# Antibody Fv variants against a bacterial cytoplasmic protein

The target was a bacterial cytoplasmic protein, possibly one domain of it: MIESKEVATKISELMLNIGKELNESVFLVQEQCSESEFFIYRRQVGIIMGNILLDVLNPLYEKHADLKPRELK

Starting Fv, numbered sequentially along each chain: VH: QVQLQQPGAELVKPGTSMKLSCKASGYKFDFKVSHWVKQRPGQGLEWIGMISYYTNLEKYNENFKSKATLTVDKSSSTAYMQFSSLTSEDSAVYYCVRRSTVKGAGSHILAYWGQGTTLTVSS VL: DIVLTQSPASLAVSLGQRATISCRASESLTLFLYGNLHWYQQKPGQPPKLLIFRADNLYSGIPVRFSGSGSRTDFTLTINPVEADDVATYYCHQRVGFPQTFGSGTKLEIK

In silico complex, binder last:
Amino acid sequence: MIESKEVATKISELMLNIGKELNESVFLVQEQCSESEFFIYRRQVGIIMGNILLDVLNPLYEKHADLKPRELK
Amino acid sequence: QVQLQQPGAELVKPGTSMKLSCKASGYKFDFKVSHWVKQRPGQGLEWIGMISYYTNLEKYNENFKSKATLTVDKSSSTAYMQFSSLTSEDSAVYYCVRRSTVKGAGSHILAYWGQGTTLTVSS
Amino acid sequence: DIVLTQSPASLAVSLGQRATISCRASESLTLFLYGNLHWYQQKPGQPPKLLIFRADNLYSGIPVRFSGSGSRTDFTLTINPVEADDVATYYCHQRVGFPQTFGSGTKLEIK
């Protein structure tokens, strides 16, 4: 993935921030939408978050292990 | 500062219905959802349900669907919980609760709690 | 329903010591990296007060001697050092599932 440590740091921060926003959006849907809409949305957001991890963050951290947040193991 | 004002105590007879109130102050309509929580004496916390001010969507814990009805009055910033038919098992402290509005910092956590209404159902 | 099992049910700790309270969820509370488990303190005659949100984030105005950790199904609240003002009951809370649920509580006492 990205060779530059400086660029990798910015992308890691961006992706973790997107993940935080996606997590918050699940609870917005829980508040304002039906139970069935909530469970479907939470499942779809989980898939999106999984792809962020598998396709972007994991390859990034294989190259730049020191950027890896503690929560990822 | 956000404040949720509840009556301190209510004493009622079994079999009656009753409406508990929770008036919010110190903000405009930043809080879109009102939650209610029950606590029996010396016991834990039970989430009753929530109601959206904007959509009027009501969601209930299954254990409370036949017991409680949640309503809101937007003009007075007041949430209500109405009991259908009171029994001694309904004797508890009832909290109204609002979530934090701090974006990205857990905006959906239950941060603002009223002081609670102590409901006593006794003959 | 997601069941939150707290242990111990009660805990006696000397002033200045460390207190550790556990909360175990019947289902994972973690979305992505975010354990959506919250901790509250309740003193007699008072409403619950938020301490920790999303597993390990200290709420505004809460002393740094409170900390949280954990993910998925296993979460911990740590109080270090314990002070007299910490005598209370502690509850964990989740809203990942429906309905929202609380743990059964852990009563902290000074011995």

All structures and changes in binding were predicted, not measured.

## Around target Asn23 and Glu31

The first mutant had glutamate in place of heavy Gly106, which grazed target Glu24, and proline in place of light Asn36, which hydrogen-bonded to target Asn23 and rested against Phe27. The pair seemed to diminish predicted affinity. Proline held neither contact, and the new acid beside Glu24 may have added repulsion.

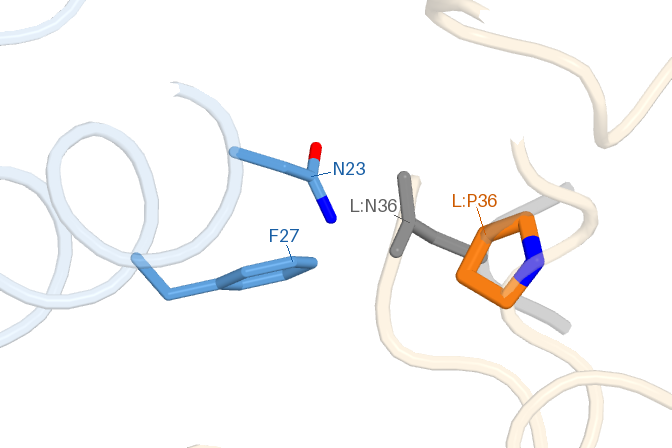
Proline in place of light Asn36 near target Asn23 and Phe27, with the old side chain gray, the new orange and the target's residues blue. Only one of the repeated predictions is pictured each time, with dashes for its possible hydrogen bonds; the text follows the consensus of the predictions, so the two can differ.

Next came serine in place of heavy Arg99 and histidine in place of light Arg95. Both arginines formed salt bridges with target Glu31, and Arg95 also engaged Phe27 and Gln30. The effect on predicted affinity was negligible. Ser99 hydrogen-bonded to Glu31 and His95 still met Phe27, perhaps offsetting the lost bridges.

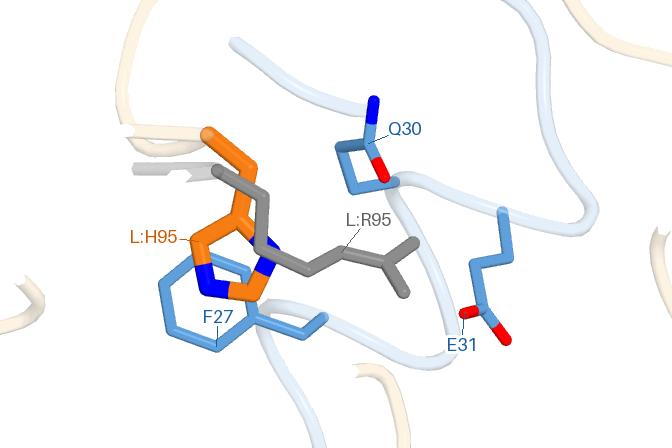
Histidine in place of light Arg95, near target Phe27, Gln30 and Glu31.

Tyrosine in place of heavy Val33 was combined with arginine in place of heavy Met50. Both original residues lay against target Glu31, and Met50 also against Gln30. The prediction was a regression from the reference, the best design so far. Both replacements reached Glu31, but heavy Ser52 lost its hydrogen bond to target Gln32, suggesting crowding.

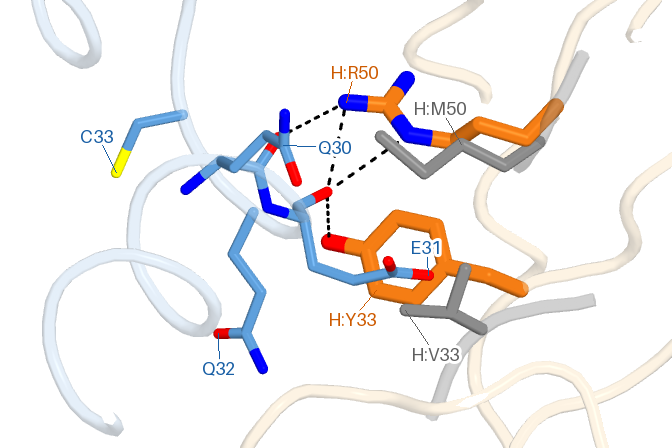
Tyrosine in place of heavy Val33 and arginine in place of heavy Met50, near target Gln30 to Cys33.

Another mutant had phenylalanine in place of heavy Lys103, which made no lasting contact, and glutamate in place of light Asn36, the partner of target Asn23 and Phe27. These swaps were expected to strengthen the complex, and the mutant became the reference. Phe103 settled against target Glu24 and Ser25, while Glu36 preserved the Asn23 bond. Newly buried surface probably helped, though neither swap was tested alone.

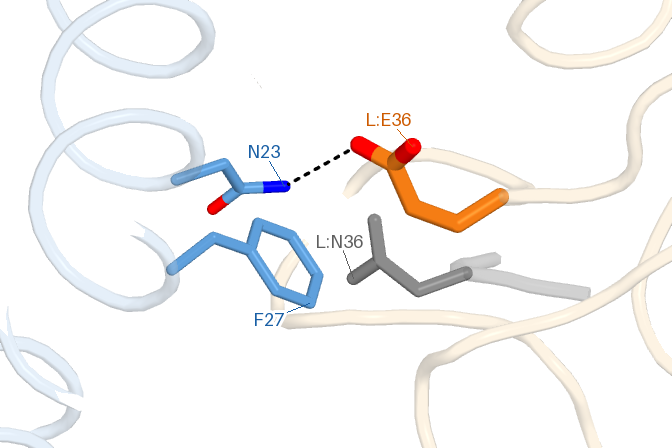
Glutamate in place of light Asn36, near target Asn23 and Phe27.

## Heavy CDR3 and target Glu24

Isoleucine in place of heavy Gly104, whose backbone hydrogen-bonded to target Glu24, accompanied methionine in place of light Arg54, which touched target Lys20 and paired with Glu24. This mutant was dropped, with weaker predicted binding. Methionine kept the Lys20 contact, but both links to Glu24 disappeared, a likely cause.

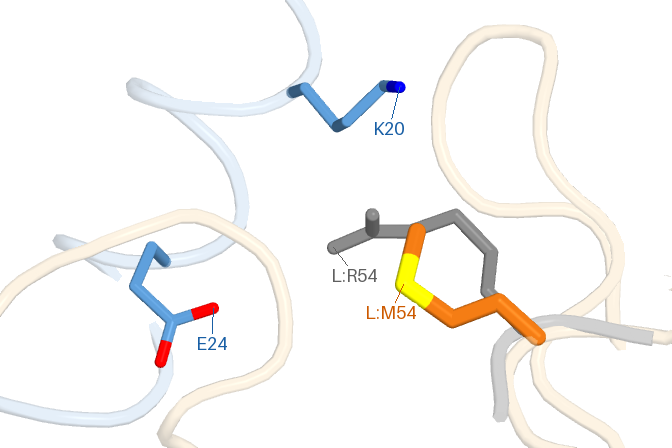
Methionine in place of light Arg54, near target Lys20 and Glu24.

Glutamine in place of the same light Arg54 was then tried with arginine in place of heavy Gly106, another backbone partner of target Glu24. Modelled affinity appeared to fall sharply. Gln54 lost touch with the target, and Arg106 only brushed Glu24 despite its complementary charge. The loop may need glycine's small size and flexibility to present its backbone.

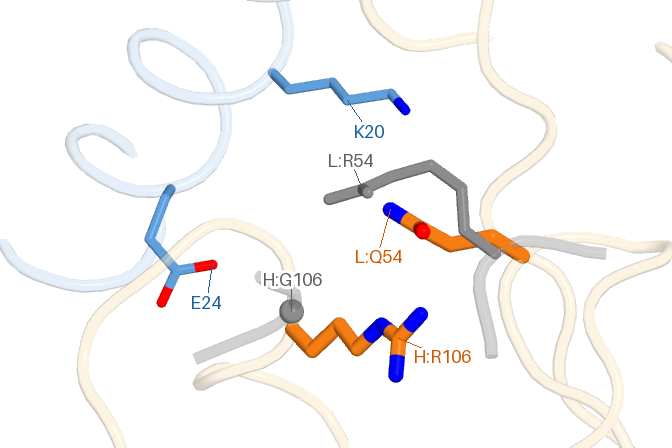
Glutamine in place of light Arg54 and arginine in place of heavy Gly106, near target Lys20 and Glu24.

Histidine in place of heavy Gly106, again removing that Glu24 partner, came with glycine in place of light Arg95, which met target Phe27 and bridged to Glu31. The effect was a large drop in predicted affinity. No reliable bound structure emerged, so contacts could not explain it.

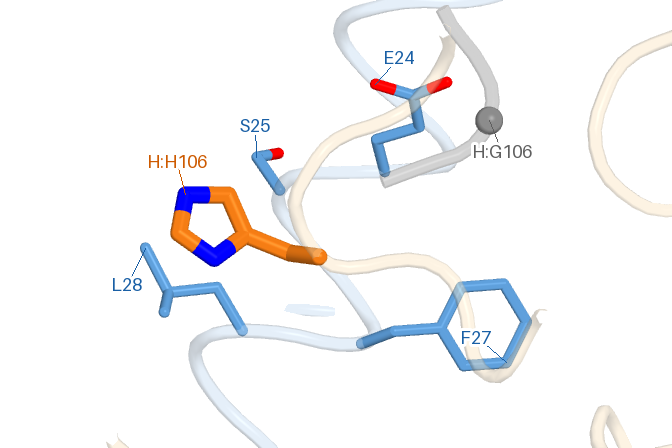
Histidine in place of heavy Gly106, overlaid on the earlier design's pose near target Glu24, Ser25, Phe27 and Leu28.

## Heavy CDR1 and CDR2 with the light loops

Arginine in place of heavy Lys59 was paired with tyrosine in place of light Phe98, which skimmed target Gln30. The lysine hydrogen-bonded to the backbone of target Gln30 and Cys33 and formed a salt bridge with Glu35. The computed result was a step back from the reference. Arg59 kept only the Cys33 bond and Tyr98 made no stable contact, suggesting that charge alone could not replace lysine's fit.

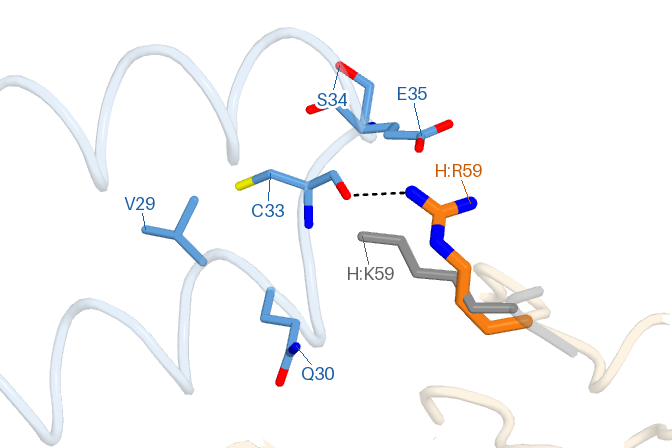
Arginine in place of heavy Lys59, near target Val29 to Glu35.

The next mutant had tyrosine in place of heavy Phe31, which lay against target Leu28 and Gln32 and bonded to Gln32 through its backbone, and isoleucine in place of heavy Val102, which hardly reached target Glu24. The complex was expected to weaken. Ile102 made no lasting contact and Tyr31 retained only Leu28, perhaps because its hydroxyl displaced the ring.

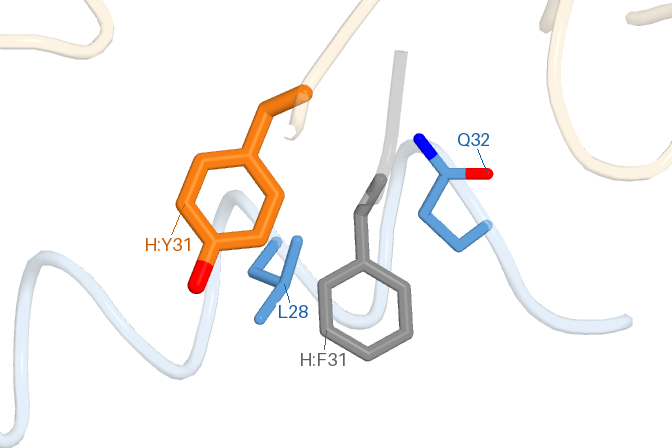
Tyrosine in place of heavy Phe31, near target Leu28 and Gln32.

Asparagine in place of heavy Thr55, which hydrogen-bonded to the target Gln32 backbone, accompanied tryptophan in place of light Leu33, which touched target Met49 and Leu53. This mutant was kept as the new reference, with stronger predicted binding. Asn55 preserved the bond. Trp33 spread across target Leu16, Gly19, Met49, Ile52, Leu53, Leu57 and Leu72 and hydrogen-bonded to the Met49 backbone. Filling this hydrophobic pocket was the likelier source of the gain, although the swaps were not separated.

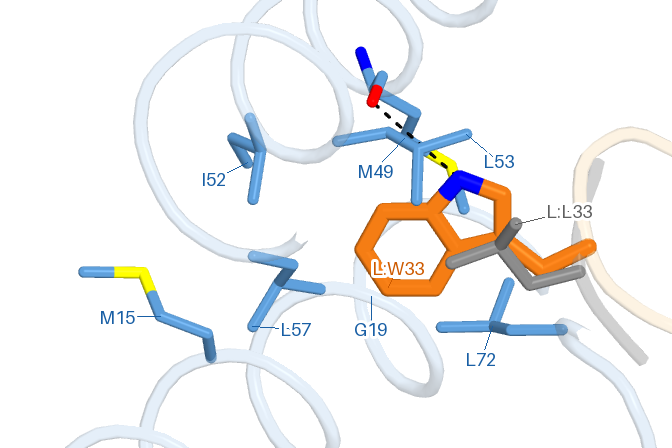
Tryptophan in place of light Leu33, among target Met15, Gly19, Met49, Ile52, Leu53, Leu57 and Leu72.

## Heavy position 103 and nearby residues

Arginine in place of heavy Phe103, which now covered target Glu21, Glu24, Ser25 and Leu28, was combined with proline in place of light Arg54, the salt-bridge partner of Glu24. The pair seemed to reduce modelled affinity. Neither replacement held the target, and heavy Gly104 and Ala105 lost their Glu24 bonds. Despite the nearby acids, position 103 apparently suited a ring better than a charge.

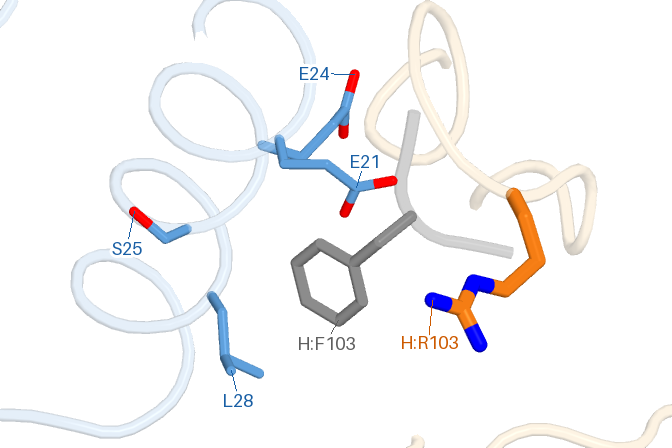
Arginine in place of heavy Phe103, near target Glu21, Glu24, Ser25 and Leu28.

Threonine in place of the same heavy Phe103 came with leucine in place of heavy His108, which rested on target Glu24 and Phe27. Here the swaps lowered predicted affinity greatly. Leu108 kept those contacts and added Leu28, but Thr103 made none and several backbone bonds to Glu24 vanished. The ring may have steadied the loop.

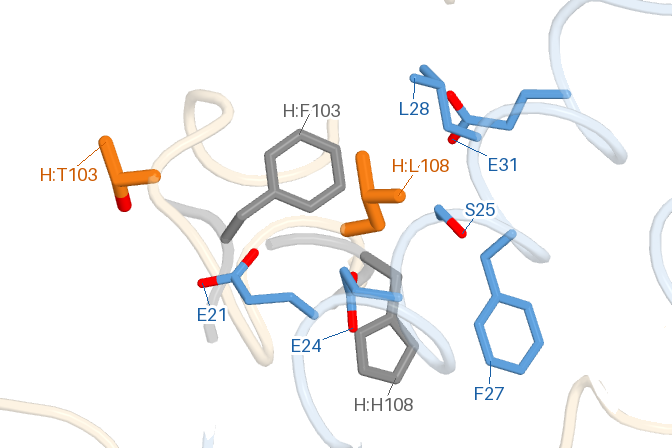
Threonine in place of heavy Phe103 and leucine in place of heavy His108, near target Glu21, Glu24, Ser25, Phe27, Leu28 and Glu31.

## Light CDR1 and CDR3 with the heavy loops

Leucine in place of heavy Val33, which touched target Glu31, was paired with arginine in place of light Leu31, which lay against target Phe27. The prediction was a large regression from the reference. Leu33 additionally reached Gln32, but Arg31 left Phe27 and heavy His35 lost its bond to Glu31. Lost hydrophobic packing probably contributed.

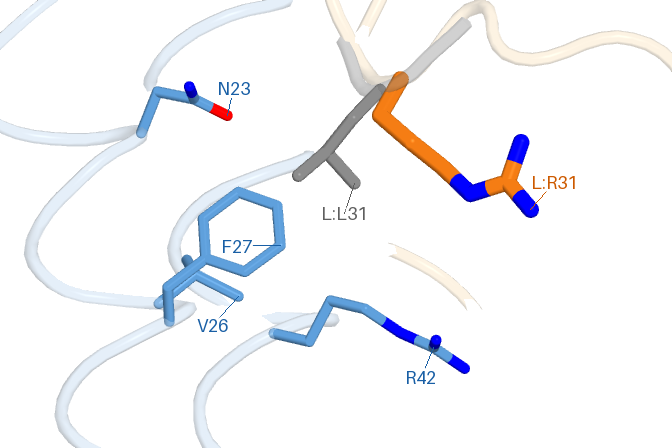
Arginine in place of light Leu31, near target Asn23, Val26, Phe27 and Arg42.

Tryptophan in place of heavy Arg99, which bridged to target Glu31, accompanied isoleucine in place of light Tyr34, which contacted target Gly19, Lys20, Asn23 and Glu71. The complex was expected to weaken substantially. Trp99 found no steady partner, and Ile34 lost Gly19, Glu71 and the tyrosine's hydrogen bond to the Lys20 backbone. Since serine had been tolerated at 99 in an earlier pairing, tryptophan's bulk or the missing tyrosine may have mattered more than charge.

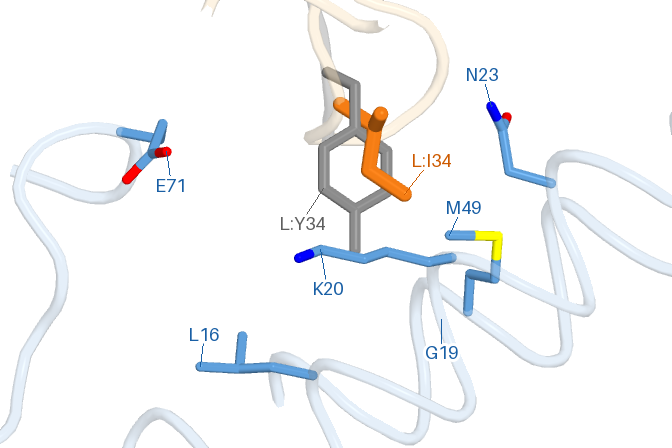
Isoleucine in place of light Tyr34, near target Leu16, Gly19, Lys20, Asn23, Met49 and Glu71.

Glycine in place of heavy Ser52, which hydrogen-bonded to target Gln32, was combined with histidine in place of light Arg95, the partner of target Phe27 and Glu31. This mutant was dropped, with far weaker predicted binding. Only the Phe27 contact survived. The earlier tolerance of His95 cast suspicion on losing Ser52, although both the reference and the accompanying swap differed.

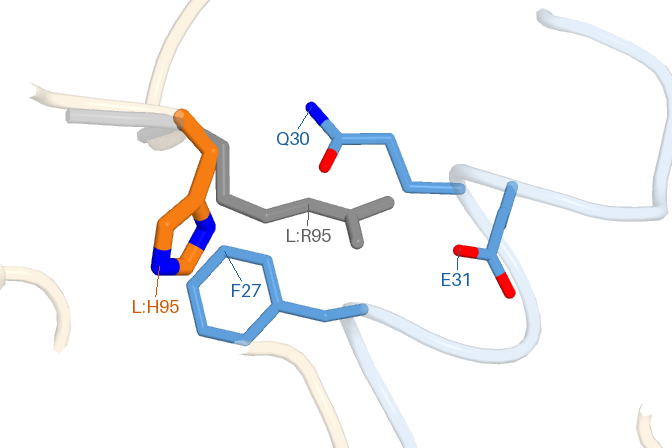
Histidine in place of light Arg95, near target Phe27, Gln30 and Glu31.

Valine in place of heavy Ala105, a backbone partner of target Glu24, came with isoleucine in place of light Phe32, which spanned target Asn23, Val26, Arg42, Val45, Gly46 and Met49. Computed affinity appeared to diminish greatly. Val105 lost its bond and Ile32 kept only Val45, Gly46 and Met49, suggesting that branched side chains fitted poorly at one or both sites.

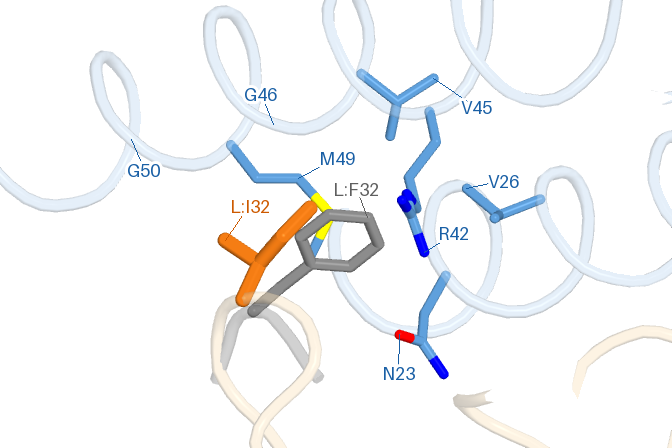
Isoleucine in place of light Phe32, near target Asn23, Val26, Arg42, Val45, Gly46, Met49 and Gly50.

Tyrosine in place of heavy Phe31, which engaged target Leu28 and Gln32, was revisited with arginine in place of light Leu31, the neighbor of target Phe27. Together they lowered predicted affinity steeply. Tyr31 merely grazed Gln32, while Arg31 left Phe27 and sat near target Arg42, probably adding repulsion to lost packing.

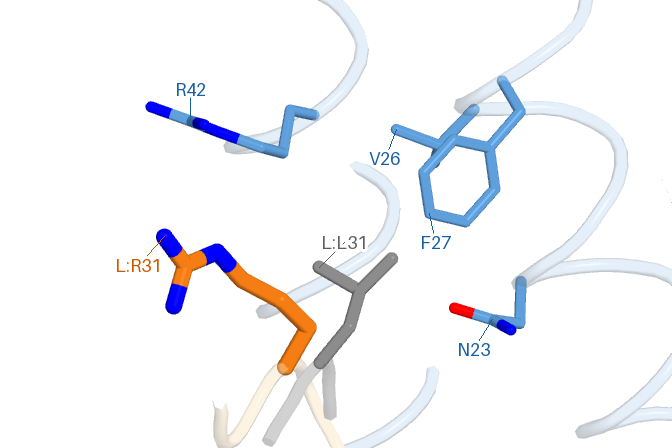
Arginine in place of light Leu31, near target Asn23, Val26, Phe27 and Arg42.

## What the target wants from a binder

The best design carried heavy Asn55 and Phe103 with light Trp33 and Glu36, and was predicted to bind far better than the start: VH: QVQLQQPGAELVKPGTSMKLSCKASGYKFDFKVSHWVKQRPGQGLEWIGMISYYNNLEKYNENFKSKATLTVDKSSSTAYMQFSSLTSEDSAVYYCVRRSTVFGAGSHILAYWGQGTTLTVSS VL: DIVLTQSPASLAVSLGQRATISCRASESLTLFWYGELHWYQQKPGQPPKLLIFRADNLYSGIPVRFSGSGSRTDFTLTINPVEADDVATYYCHQRVGFPQTFGSGTKLEIK

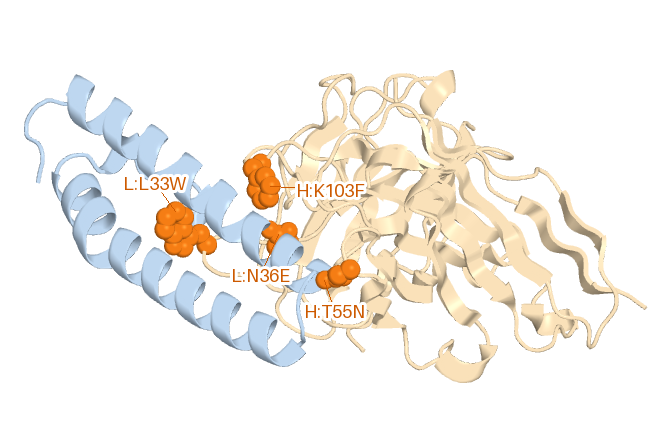
The whole final complex, with the target pale blue, the binder pale orange and side chains that differ from the start as orange spheres.

Because swaps came in pairs, preferences at single positions remained inferences. The predictions favored large aromatics in light CDR1: Trp33 in the pocket around target Met49, Phe32 beside it and Tyr34 along target Gly19 to Asn23. They also favored light Leu31 against target Phe27, and phenylalanines at heavy 31 and 103 against target Leu28.

Among polar contacts, they favored small residues at heavy 104 to 106, offering backbone bonds to target Glu24, with light Arg54 supplying the countercharge. Light 36 suited a hydrogen-bonding partner for target Asn23, while heavy Ser52, Asn55 and Lys59 held target Gln30, Gln32 and Cys33. Heavy Arg99 and light Arg95 paired with target Glu31, though the starting design tolerated their joint replacement by smaller polar residues.

The predictions argued against bulk at heavy 33, 50 and 104 to 106, against giving up the aromatic rings, and against positive charge at light 31, near target Arg42.